# Fitting a helical minibinder to the MprA repressor

A protein surface that mixes charged and nonpolar groups poses a chemical problem: a binder must cover the greasy parts while leaving the charges either paired or in water. The site studied here, on the transcriptional repressor MprA, presented that mixture across strands, loops and helices.

Target sequence: MTDVTQDLTVDALIDAYRRFRLADSAMTLRIRSETGMSDNEIAIVRYLLHERDEDHDVKPSEIARHLDISSASTTALLDRLERSGMVERISHPTDRRSILIAATPAAEAAVASTLEAFETRLHDLSAALDPDARATVVSYLAALTEAADAIGTPRS

Starting binder, 93 residues: HEEEDEEERERALRRLRFMKAFLKFILKILYAKLIILREEKNRLRDDDDDDDDDDDDDEIERNNRARYYAYRGIRIIFRLLRAIDEREFALRQ

Here is the predicted structure of the unmutated complex.
């Protein structure tokens, strides 16, 4: 039987996790509310901005693979994003059959200001942990990820 | 000794702020260029629907190439800005 102090520390950890989950959901909802974008559209824009920061060209097939959705769904999502000014289709200048997808400045303004600000803050917060604390958090988050992936999925 | 280290750090931070401001200025120029190129693309698409002029096809190709390289320039700028942010963070540790 754990003492009362240890029980309160465990409860505090669980509560902190739940509060972060709510804050993260609220951040996503603000982006959806401000942009009118679906979850998959936001995910596409986030992926494009990440790949931009990695200096990678992006093809529609890479988007489909990343989101684990069909090519038809990808095309429909890209059509909507292009109509709203969030992405552009660009032919590769030396391989005219290759179509590249770019997030526009409008997409960057709509989502990246919130998401990049949080990613910068996340980096700073993570770097401020001492190495032992950071390793413990990594292990804890990895265990949470495995637990979540195991629930509701078929047995491997 | 500590004062010299702080002065060197402050000089390094000032150089990084200047570089960041310059890159942000170039980024705004590329954003403005993309707005103009997008408006041109839409105009060219409307004309192409009404006419099969070979000159329009060349303009469409030039517009596509200009947008491609503008987006590549933007990617380079963001990579440089990230590197500056990382260096600023390191100097403030």

All structures and binding effects described here were calculated, and none was measured.

The starting binder met the target with two helices. Its first placed Y31 and L34 on target P105. Its second laid Y68 and Y71 across the strands around target I90 and offered arginines to nearby acids. Each step mutated the incumbent, meaning the best design so far, and was judged against it.

## Step 1: R67V and R75I

With R67V and R75I, predicted binding got much worse. In the binder's second helix, R67 had formed a salt bridge with target E88, and R75 had paired with target D55 and D57. Valine and isoleucine could supply neither charge. No reliable pose emerged, so the two mutations' contributions could not be separated.

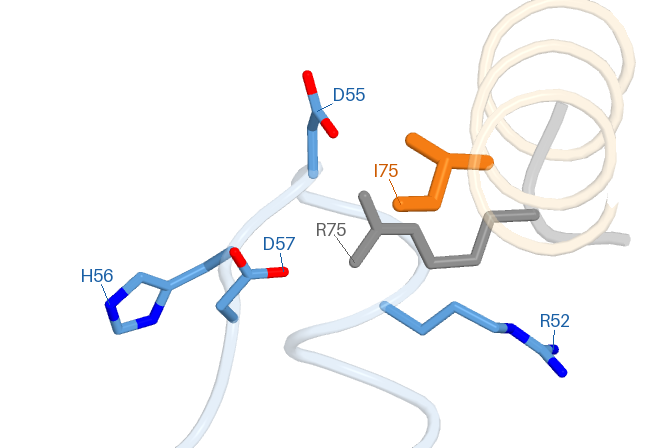
R75I beside target R52, D55, H56 and D57, with the old side chain in gray, the new in orange and target residues in blue. Each close-up shows one of several predicted models, with close polar atoms joined by dashes; some don't hold up in repeat predictions, and the text doesn't count them.

## Step 2: Y31T and F89Y

Given Y31T and F89Y, the variant roughly matched the incumbent in predicted binding. Binder T31 still rested on target P105, while the ring at binder position 89 moved from target H123 to A127. Both positions appeared to tolerate some change, but the incumbent stayed.

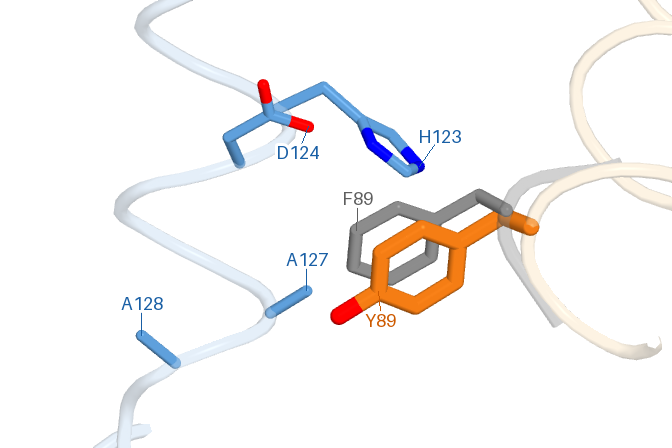
F89Y with target H123, D124, A127 and A128.

## Step 3: Y71W and R72Y

The computed effect of Y71W and R72Y on binding was strongly negative. Binder Y71 had hydrogen-bonded to target E88 and lain against I90, A102 and T104, whereas binder R72 only grazed target D57. The larger indole may have fitted poorly, but without a dependable pose this remained conjecture.

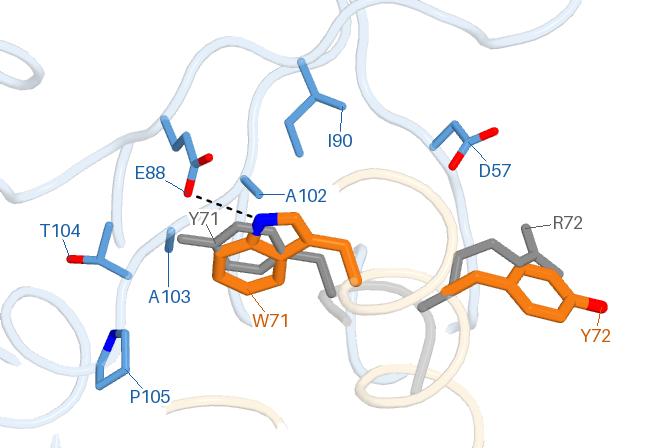
Y71W and R72Y with target D57, E88, I90, A102 and T104.

## Step 4: R65D and F89W

R65D with F89W was flagged for a predicted affinity gain. Binder R65 had made no lasting contact, but D65 settled against target P93. Binder W89 traded target H123 for A127, and binder Y68 additionally reached target H92.

Replacing a positive charge with a negative one near target R96 may have helped, as may the indole's broader nonpolar face. Neither mutation was tested alone, and both passed into the new incumbent.

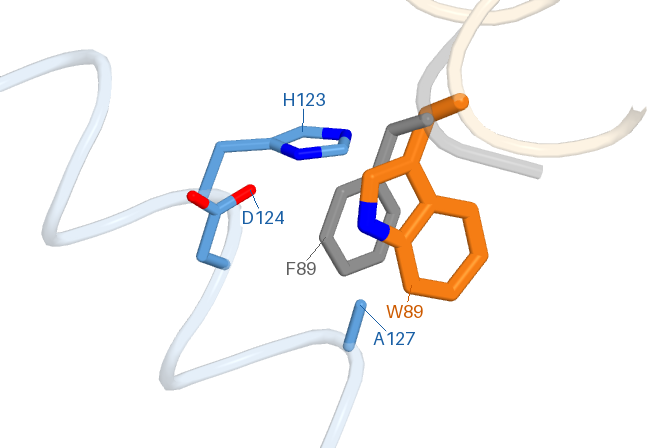
F89W with target H123, D124 and A127.

## Step 5: Y68L and R72M

The Y68L and R72M variant showed far poorer predicted binding. Binder Y68 had spanned target I90, H92, P93 and L100, while binder R72 had no persistent partner. The variant could not be placed confidently. Leucine is hydrophobic but shorter than tyrosine and not flat, so it plausibly could not cover the same patch.

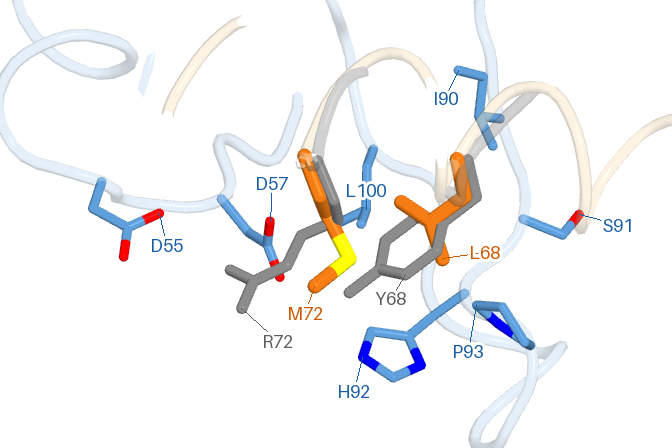
Y68L and R72M, laid onto the earlier design's pose, with target D55, D57, I90, H92, P93 and L100.

## Step 6: Y71M and R75Y

When it came to Y71M and R75Y, modelled binding got worse. Binder M71 kept touching target I90 and A102 but lost E88 and T104; methionine has no hydroxyl to donate a hydrogen bond. Binder Y75 lay against target R52, D55 and H56 without arginine's salt bridges. Binder R72 picked up target D57, apparently too little to compensate.

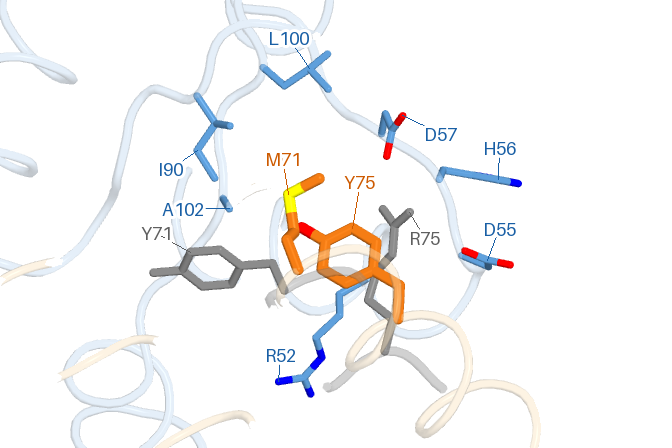
R75Y and Y71M with target R52, D55, H56, I90 and A102.

## Step 7: Y71M and R72K

Set against Y71M and R72K, the incumbent was predicted to be much the better binder. This time binder M71 held only target A102, and K72 merely brushed target D55 and D57. Since R72 had lacked a steady partner, losing the tyrosine's packing and hydrogen bond was the likelier cause.

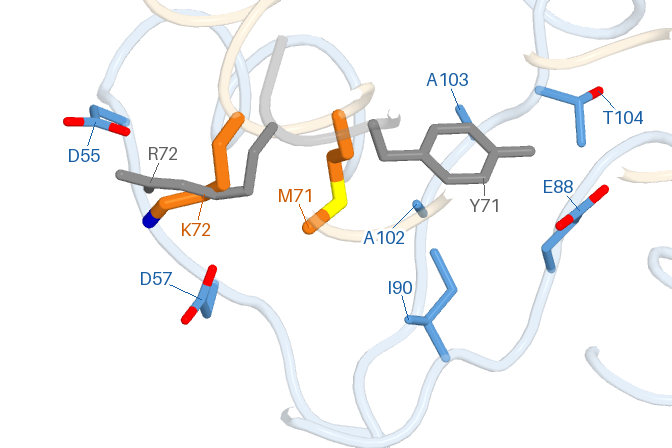
Y71M and R72K with target D55, D57, E88, I90 and A102.

## Step 8: Y31V and L34F

The predicted effect of Y31V and L34F on binding was sharply negative. In the binder's first helix, V31 stayed on target P105 but lacked the hydrogen bond that Y31 made to E108 in this incumbent. Binder F34 spread from target P105 onto E88 and I90, the very residues that binder Y71 lost. The new ring seemed to have displaced a useful neighbour.

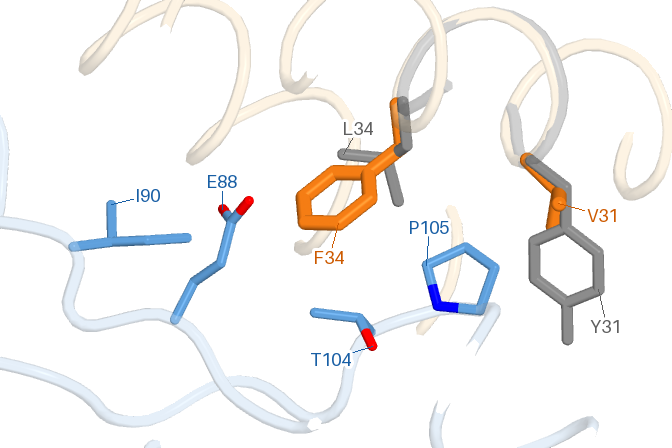
L34F and Y31V, with the old binder laid onto the new pose, beside target E88, I90, T104 and P105.

## Step 9: E61S and R67E

E61S with R67E was flagged for a large predicted affinity loss. Binder S61 scarcely reached target R96, the glutamate's former salt-bridge partner. Binder E67 put a negative charge beside target E88, presumably replacing attraction with repulsion. Binder K41 also lost its bridge to that glutamate, and binder N64 let go of target S91.

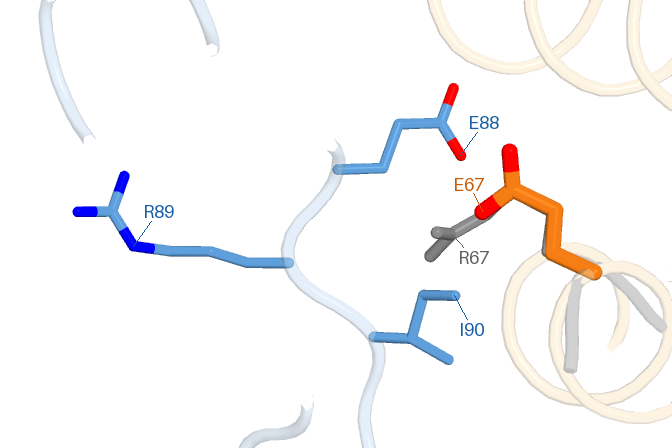
R67E with target E88, R89 and I90.

## Step 10: K41M and Y71W

The K41M and Y71W variant showed much poorer computed binding. Uncharged M41, in the binder's first helix, gave up the salt bridge to target E88. Binder W71 kept a hydrogen bond to that residue and extended to target A103 and P105, while binder L34 lost its hold on P105. The missing charge, crowding by the indole, or both could have been responsible.

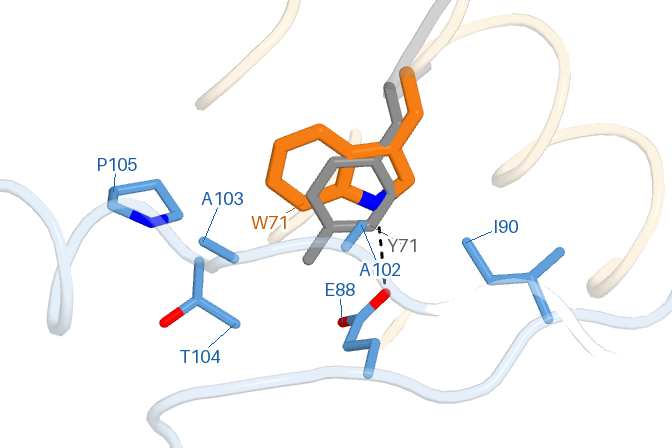
Y71W with target E88, I90, A102, A103, T104 and P105.

## Step 11: R67Y and F78Y

With R67Y and F78Y, expected binding got worse. Binder Y67 leaned on target E88 without pairing its charge, and binder Y71 lost both E88 and I90 of the target. Binder Y78 stayed on target R52, reached D53 and hydrogen-bonded to E108. Those additions apparently did not offset the disruption on the strands.

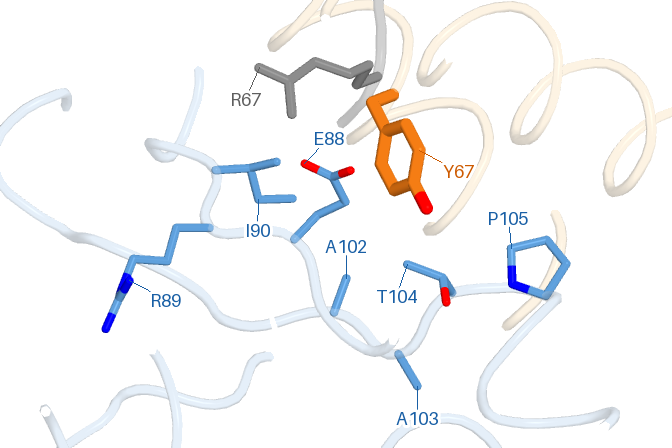
R67Y with target E88, I90, A102 and T104.

## Step 12: F78W and R79L

Faced with F78W and R79L, the incumbent remained by far the better predicted binder. Binder F78 had rested on target R52, and binder R79 had paired with target D55. The mutations added bulk and removed a positive charge beside an acidic stretch, a plausible mismatch, though no trustworthy pose was available to confirm it.

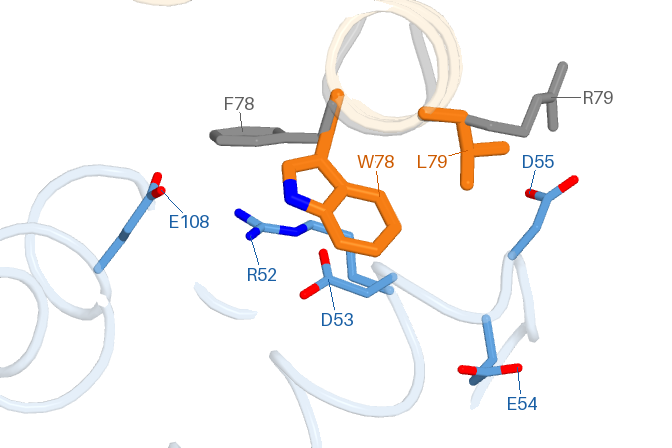
F78W and R79L, laid onto the earlier design's pose, with target R52, D53, E54, D55 and E108.

## Step 13: D65T and R67K

The modelled effect of D65T and R67K on binding was negative. Binder T65 made only glancing contact with target P93. Binder K67 preserved the salt bridge to target E88, but binder K41 lost its own. Conserving a charge thus did not guarantee the surrounding network, perhaps because lysine lacks arginine's reach and multiple hydrogen-bonding nitrogens.

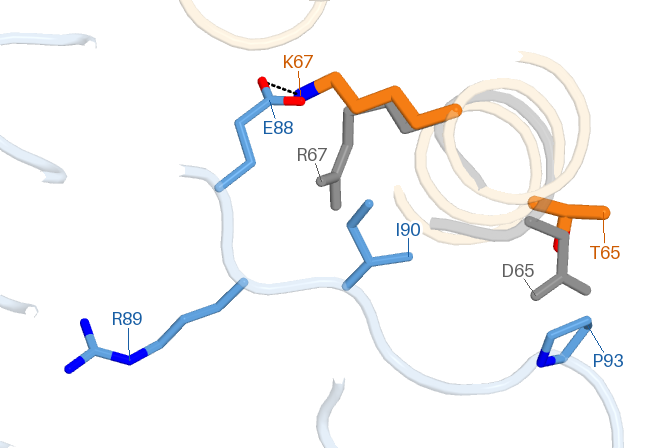
R67K and D65T with target E88, R89, I90 and P93.

## Step 14: R75G and F78K

R75G with F78K was flagged for a predicted rise in affinity. Binder G75 surrendered the arginine's salt bridges to target D55 and D57. Binder K78 touched target D53 and formed a salt bridge with E108, despite sitting near the like charge of target R52. Binder Y68 gained a hydrogen bond to target D57, and binder R38 reached target T104.

R75 was therefore dispensable in this setting. Removing its bulk may have let the helix settle differently, or the lysine's new pairing may have outweighed the losses. Both mutations were carried forward in the new incumbent.

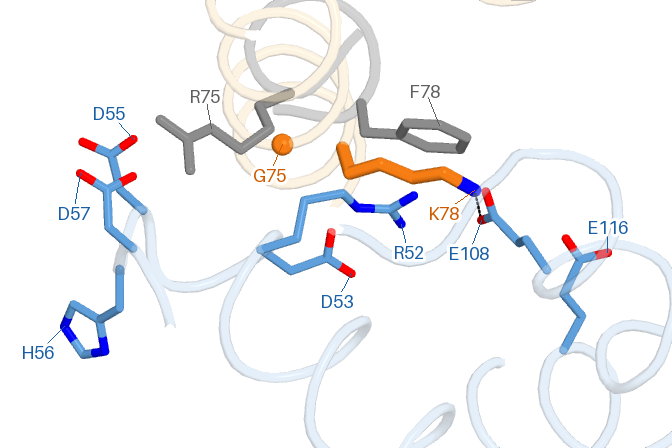
R75G and F78K with target R52, D53, D55, D57 and E108.

## Step 15: R38L and E86Y

The R38L and E86Y variant showed essentially unchanged predicted binding. Binder L38 lost the arginine's salt bridge to target E88, while binder Y86 lay against target H123, which the glutamate had only skimmed. The changes may have cancelled, or both may have mattered little. The incumbent was retained.

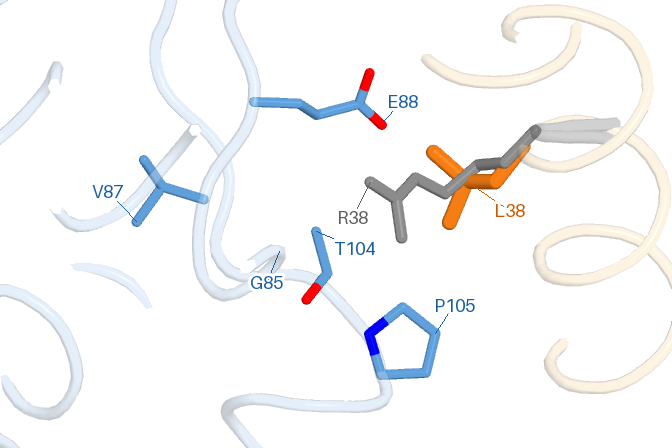
R38L with target E88, T104 and P105.

## Step 16: E61K and D85H

As for E61K and D85H, computed binding stayed about where it was. Binder K61 lost contact with target R96, and binder H85 exchanged packing on target H123 for a hydrogen bond to D124. These positions seemed fairly permissive, and neither mutation was kept.

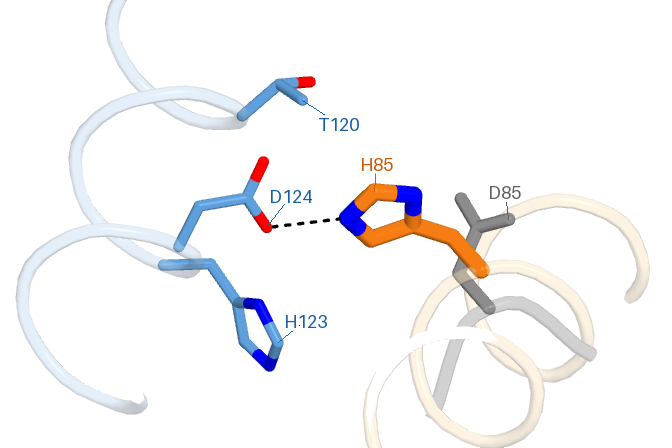
D85H with target T120, H123 and D124.

## The resulting design

The best design came from step 14 and carried R65D, R75G, F78K and F89W. It was predicted to bind far better than the start, with a confidently modelled interface.

Final sequence: HEEEDEEERERALRRLRFMKAFLKFILKILYAKLIILREEKNRLRDDDDDDDDDDDDDEIERNNDARYYAYRGIGIIKRLLRAIDEREWALRQ

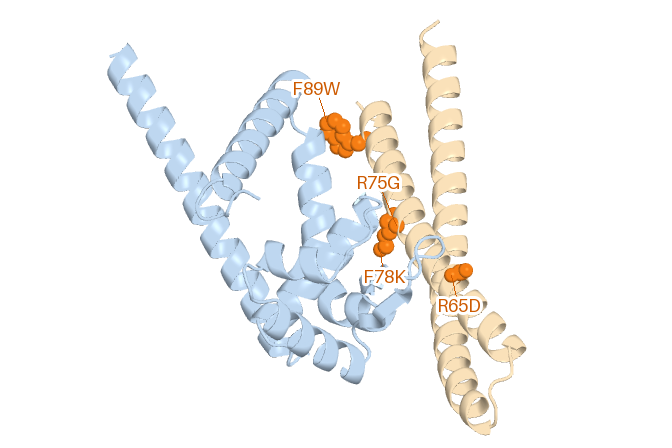
The final complex, with the target in pale blue, the binder in pale orange and side chains that differ from the start as orange spheres.

## What MprA wanted from a binder

Because mutations came in pairs, these preferences were inferred. The predictions favored binder tyrosines at 68 and 71, covering the patch around target I90 and hydrogen-bonding to D57 and E88, respectively. They also favored binder K41 and R67 paired with target E88, and binder Y31 and L34 on target P105.

Beside the target's acidic stretch, the preferred binder combination was glycine at 75 and lysine at 78, with R72 taking over the bridges to target D55 and D57. Binder D65 lay on target P93 and paired with R96, and binder W89 covered target A127.

The predictions disfavored variants that replaced either central tyrosine, put an acid opposite target E88, or added larger rings at binder 34 or 67, where new contacts came at Y71's expense.